The target, dual specificity protein phosphatase 23-like isoform X2 from Daphnia carinata: MCSTTPKNFSWLEDGKIAALAFPDKREDLEFLANHGIRYLVTLTKELKPNTEEVPALIVVNICVDDYCTFTMEQVQQFIGICEKALEENQGVAVHCRAGIGRTGTLLACYLCLLVLTPQPVGTCLNS

The starting design, a 91-residue minibinder: QNSSKISERYKKKADKYLKEARKVTKDDSFVDAIESFFEIAFSNGKDEKLERAIEKFIKILKMIINDDEQPEEFKIYLEKILELFEEFLNQ

The predicted pose of the binder on its target:
């Protein structure tokens, strides 16, 4: 079946880490599974994708209020998911509600830690 | 040898753009993350690990710039910030 690219879908790391807007259609979820995504990280509290019809996807929830800062524990949880996916040669996708603002913030915090600063007390990890 | 670091000029421009970006967005958390990454990127010398991280951060900026849910004026300042990162990489 031909499927369209989900809204705002793009790769941060080709085949490994992607971002998108809320995947509200089954075809969005099928697109993710067909492109190697196994872990779908959801950043919303009240809207979660229904993956019953796409069992290849594992939903992991890291709920954060809109415009709020991620805790160190939440960023470390995301890092752990990415490491597990890498070991399995699978991809990770991250979404929030309408846009990708919270997703962008999480990914930016991830990059700050990836550079391995010894004191990440910066504003991206205000917890 | 270069006397003052190129980073001081980039930091001054970045601080100006970040200040303006905060005026036109509700998303202080993302602007805070940009600011933190600038501090990391322009406080150290360029190395391979940092360059790869900057390339990925440019991708994040492009994701937000392409997000129709973001205010257009905010995107203008993000584009200016993106240009600073690109200039840094091309030195």

The site centred on a largely nonpolar target helix running from Gly101 to Leu116. Around it lay the target's strand residues Leu12 and Glu13, loops carrying Tyr67 to Phe70 and Ile100, and a short helix containing Leu125. The binder faced this surface mainly with its second and third helices.

All structures and binding changes here were computed, and none was measured experimentally. Each mutant was made by editing the incumbent, the best binder up to that point.

## Mutant 1: position 32

Changing aspartate 32 to glutamate left computed binding about level. In the second helix, Asp32 had rested against target Thr123, whereas the longer glutamate only grazed target Thr69. The charge was conserved, and the starting design remained the incumbent.

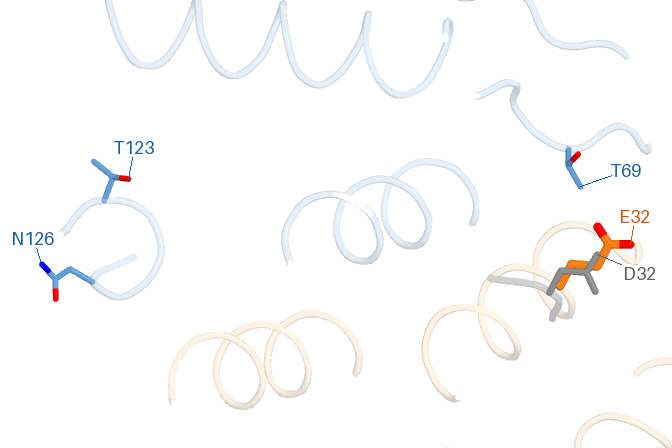
Aspartate 32 to glutamate near target Thr69, Thr123 and Asn126, with the old side chain gray, the new one orange and target residues blue. In every panel, a dashed line is a polar contact in that particular model; the discussion ignores those that don't recur across predictions.

## Mutant 2: positions 49 and 64

Lysine 49 to aspartate with isoleucine 64 to lysine, both in the third helix, gave a predicted loss. The short Asp49 lost the hydrogen bond to the backbone of target Leu114. Lys64 left target Ile100 and bonded to target Gly101 and Thr105, possibly at the cost of burying a charge. Either edit could have been responsible.

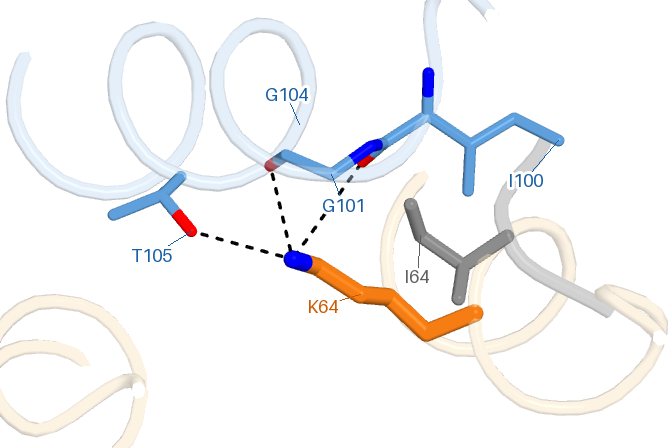
Isoleucine 64 to lysine, with target Ile100, Gly101, Gly104 and Thr105.

## Mutant 3: positions 37 and 49

Phenylalanine 37 to glutamate plus lysine 49 to glutamate came out far behind in the prediction. Phe37, in the second helix, had covered target Cys112, and Lys49 had reached target Leu114 and Val115. Neither glutamate held a lasting contact, suggesting that acids suit neither the nonpolar surface nor its backbone carbonyls.

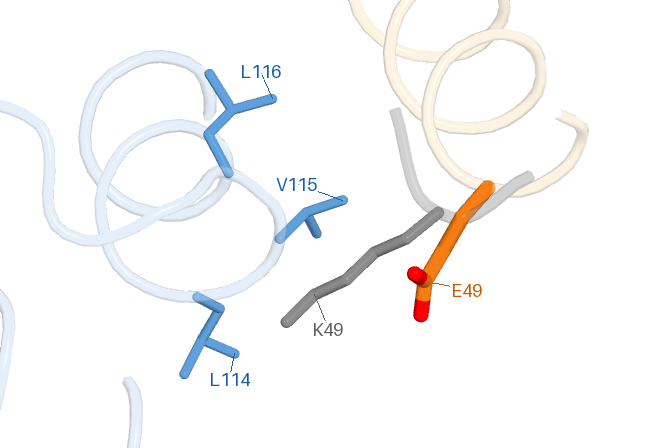
Lysine 49 to glutamate, beside target Leu114, Val115 and Leu116.

## Mutant 4: positions 33 and 60

With alanine 33 to glycine and isoleucine 60 to threonine, computed binding went down. Ile60 had nestled among target Leu12, Gly104, Leu107, Ala108 and Leu111, of which threonine kept only Gly104. Its hydroxyl may have been unwelcome there, or Gly33, marginal at the interface like the alanine, may have loosened the second helix.

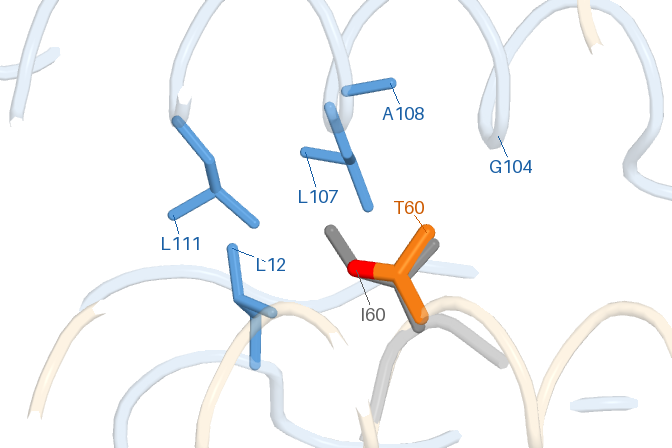
Isoleucine 60 to threonine, among target Leu12, Gly104, Leu107, Ala108 and Leu111.

## Mutant 5: position 60

Isoleucine 60 to valine produced a predicted gain and became the incumbent. Valine also kept only target Gly104, but binder Phe30 now reached target Ala108, Met63 met target Leu107, and Lys49 bonded to the backbone of target Thr117. A smaller side chain that stayed nonpolar may have let its neighbours settle closer.

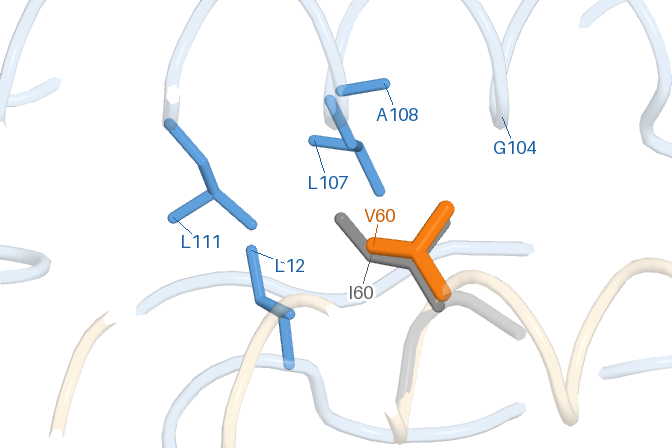
Isoleucine 60 to valine, among target Leu12, Gly104, Leu107, Ala108 and Leu111.

## Mutant 6: positions 37 and 49

Phenylalanine 37 to methionine with lysine 49 to arginine came out ahead in the prediction, and both were carried forward. Met37 preserved the ring's nonpolar contacts with target Leu111 and Cys112. Arg49 retained the backbone hydrogen bonds to target Leu114 and Thr117, and exchanged contact with target Val115 and Leu125 for a bond to Asn126. Arginine's extra donors plausibly helped, although neither edit was tested alone.

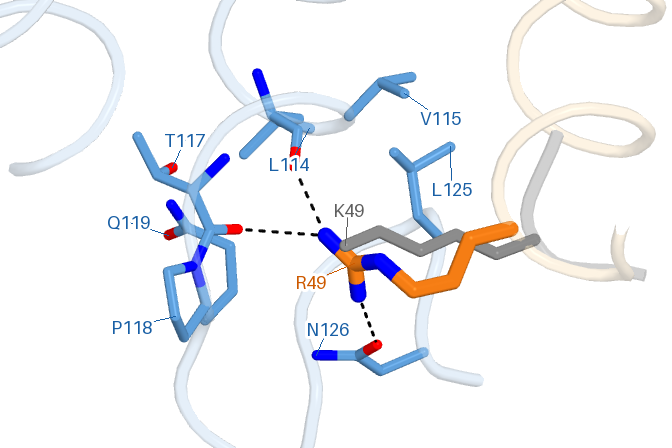
Lysine 49 to arginine, with target Leu114, Val115, Thr117, Leu125 and Asn126.

## Mutant 7: position 44

Asparagine 44 to arginine made no clear difference to predicted binding and was not kept. This loop position, previously without a steady partner, gained a hydrogen bond to the backbone of target Val115. The cost of ordering a long, flexible side chain may have offset it.

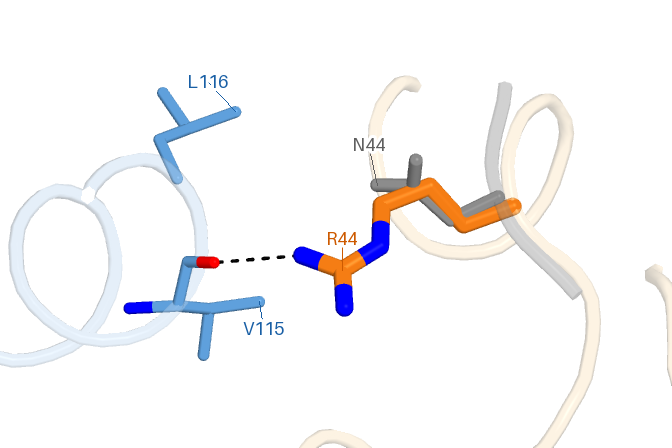
Asparagine 44 to arginine, near target Val115 and Leu116.

## Mutant 8: positions 52 and 60

Arginine 52 to lysine and valine 60 to alanine, both in the third helix, brought a large predicted loss. Arg52 had lain against target Leu125 and bonded to its backbone, while lysine did neither. Ala60 touched target Ala108 in place of Gly104. Lysine's shorter reach, an underfilled space at position 60, or both could explain the result.

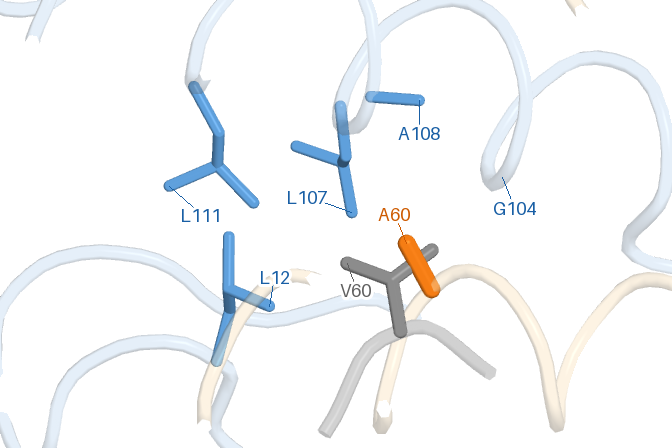
Valine 60 to alanine, facing target Gly104, Ala108 and nearby leucines.

## Mutant 9: positions 29 and 64

After serine 29 to glutamine and isoleucine 64 to phenylalanine, computed binding went up, making this mutant the incumbent. In the second helix, Ser29 had hydrogen-bonded to target Thr69. Glutamine stretched across target Thr69, Phe70, Thr105 and Cys109 and bonded to the Phe70 backbone. Phe64 kept target Ile100 and added Gly101 and Gly104, where exposed backbone can accommodate a flat ring. Either or both may have improved the fit.

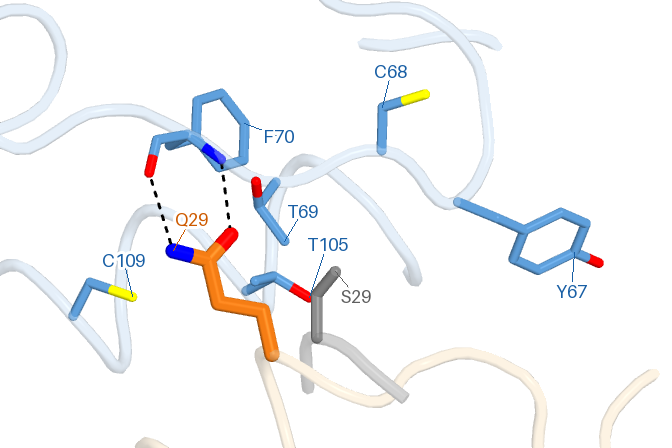
Serine 29 to glutamine, with target Thr69, Phe70, Thr105 and Cys109.

## Mutant 10: positions 53 and 59

Alanine 53 to lysine with lysine 59 to glutamine fell behind in the prediction. Along the third helix, Lys53 traded target Leu125 for Leu114 and a bond to Ser127, while Gln59 left target Leu12 for the backbone of Trp11. Binder Arg49 also lost its bond to target Thr117, perhaps through crowding by the new lysine.

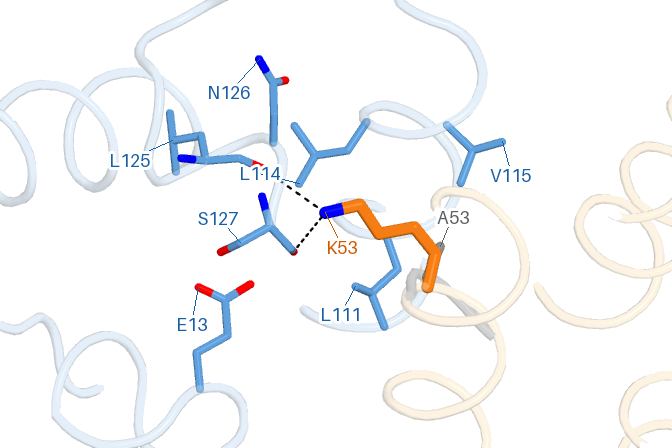
Alanine 53 to lysine, near target Leu114, Val115, Leu125 and Ser127.

## Mutant 11: positions 29 and 56

Glutamine 29 to lysine plus lysine 56 to glutamate sent computed binding sharply down. Lys29 lost target Phe70, including the backbone hydrogen bond. Glu56, in the third helix, still lay against target Leu12 and Leu111 but no longer met Glu13, whose like charge may have repelled it.

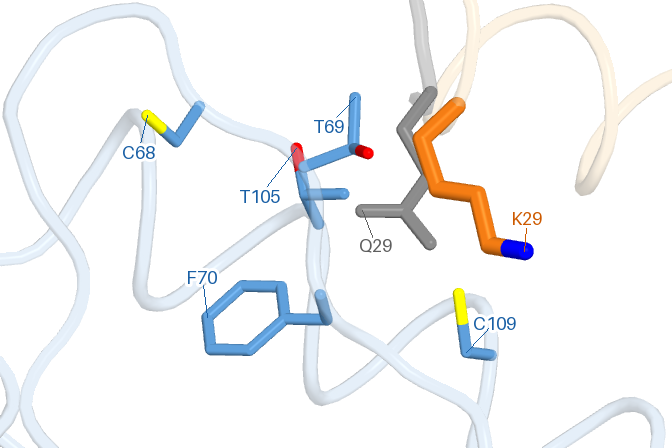
Glutamine 29 to lysine, with target Thr69, Phe70, Thr105 and Cys109.

## Mutant 12: position 3

Serine 3 to lysine left the prediction essentially unchanged, so the incumbent stayed. Neither residue engaged the target from this position in the first helix.

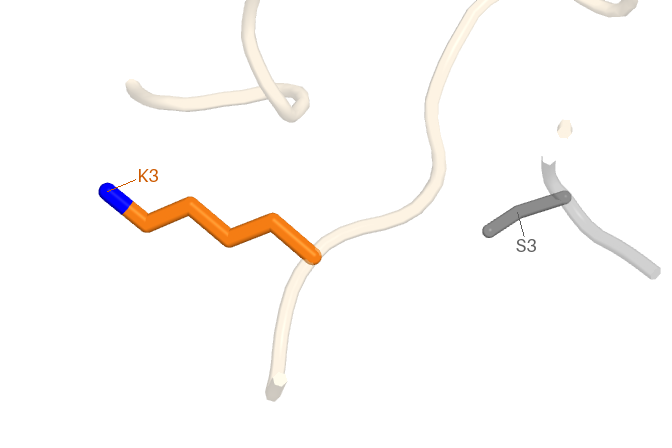
Serine 3 to lysine, with the old binder overlaid on the new pose and no target residue near enough to draw.

## Mutant 13: positions 30 and 56

Phenylalanine 30 to leucine with lysine 56 to leucine roughly tied the incumbent in predicted binding and was set aside. Leu30 only brushed target Thr105 and Ala108, which the ring had covered. Leu56 kept target Leu12 and Leu111 and swapped Glu13 for Cys124, suggesting that a positive charge there was dispensable.

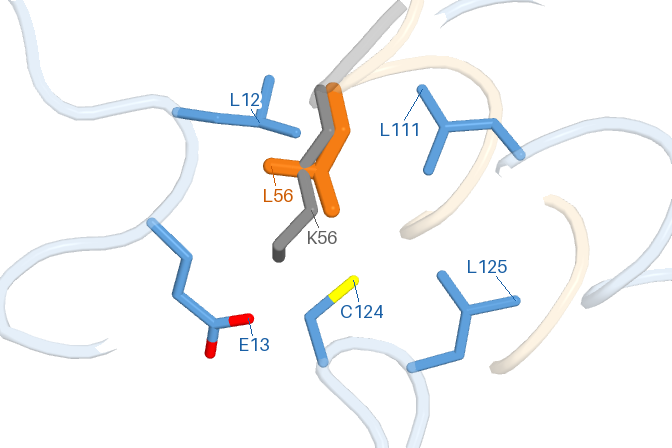
Lysine 56 to leucine, among target Leu12, Glu13, Leu111 and Cys124.

## Mutant 14: positions 53 and 67

Alanine 53 to aspartate and aspartate 67 to asparagine gave a steep predicted loss. Asp53 stayed against target Val115 but lost Leu125, and binder Arg49 again lost its bond to target Thr117. Loop residue 67 still touched target Ile100, though binder Phe64 no longer did. A carboxylate against nonpolar surface was a plausible cause, but it was not isolated.

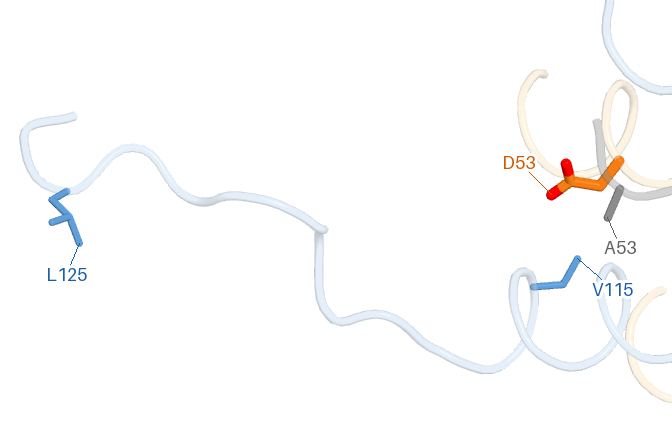
Alanine 53 to aspartate, beside target Val115 and Leu125.

## Mutant 15: positions 30 and 52

Phenylalanine 30 to aspartate with arginine 52 to glutamate landed far behind in the prediction. Asp30 replaced the ring's contact with target Thr105 and Ala108 with a hydrogen bond to Thr105, and Glu52 let go of target Leu125. The new bond probably could not repay the lost nonpolar contact.

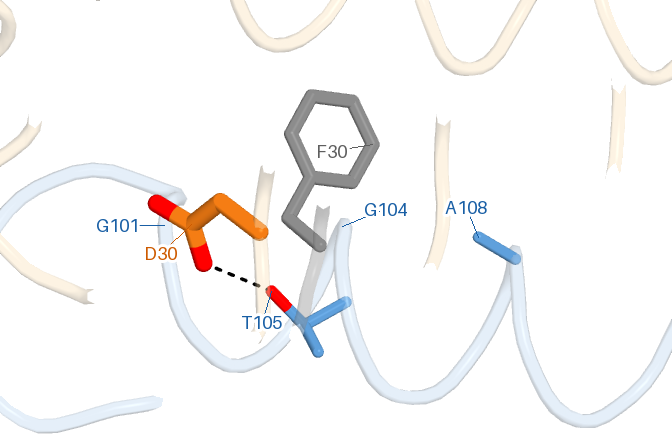
Phenylalanine 30 to aspartate, facing target Gly101, Gly104, Thr105 and Ala108.

## Mutant 16: positions 27 and 53

With aspartate 27 to asparagine and alanine 53 to glycine, computed binding held about steady, and neither edit was kept. Loop residue 27 moved from target Tyr67 to a hydrogen bond with target Thr105. Gly53 lost target Leu125 and merely skimmed Leu111 and Val115, so this position seemed to tolerate shrinking better than added charge and bulk.

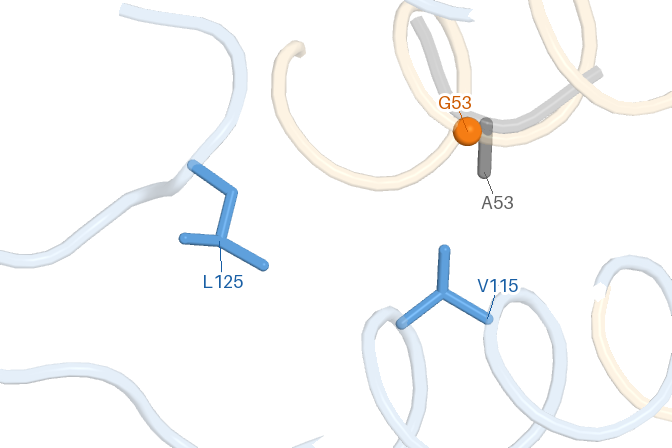
Alanine 53 to glycine, beside target Val115 and Leu125.

## Mutant 17: positions 60 and 63

Valine 60 to isoleucine plus methionine 63 to isoleucine resulted in a predicted loss. Ile60 regained target Leu12, Leu107 and Ala108, while the branched Ile63 kept target Ile100 but no longer reached Ala19. This agreed with the earlier preference for valine, although the edit at 63 may have contributed.

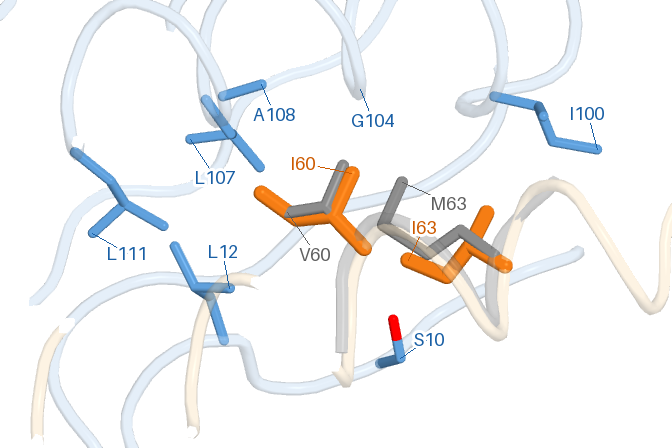
Valine 60 to isoleucine and methionine 63 to isoleucine, with target Leu12, Ile100, Gly104, Leu107 and Ala108.

## The resulting design and the target's preferences

Mutant 9 was the best design overall: QNSSKISERYKKKADKYLKEARKVTKDDQFVDAIESMFEIAFSNGKDERLERAIEKFIKVLKMFINDDEQPEEFKIYLEKILELFEEFLNQ

It carried Gln29, Met37, Arg49, Val60 and Phe64 as changes from the start. It came out far ahead of the starting design in predicted binding, with a confidently modelled interface.

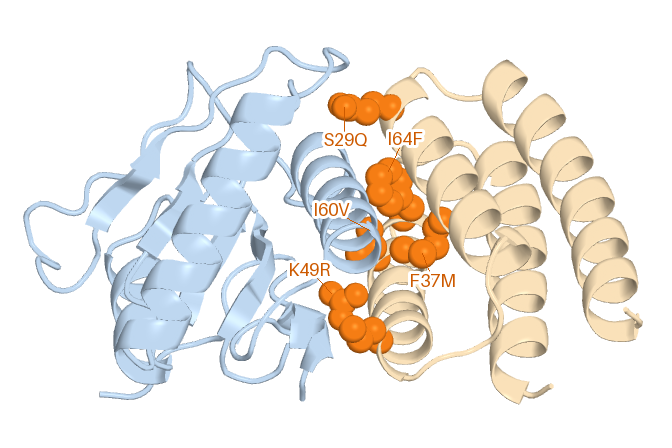
The whole final complex, with the target pale blue, the binder pale orange and side chains that differ from the start as orange spheres.

The predictions favored nonpolar coverage of the target's central helix by the binder's second and third helices, through Phe30, Met37, Phe57, Val60 and Phe64, with Met63 reaching target Ala19 and Ile100. Valine at 60 was the only gain traced to a single edit, and it beat isoleucine despite touching less of the target. Position 53 appeared to need a small, uncharged residue.

At the edges, the favored designs used long polar side chains to reach target backbone: Gln29 to target Phe70, and Arg49 to target Leu114, Val115 and Thr117. They also retained Arg52 against target Leu125 and Lys59 against target Leu12.

The predictions disfavored mutants with acids at binder positions 30, 37, 49, 52, 53 or 56, lysine at 29, 52, 53 or 64, and threonine or alanine at 60. All of these came from paired edits, so each warning is tentative for the individual residue.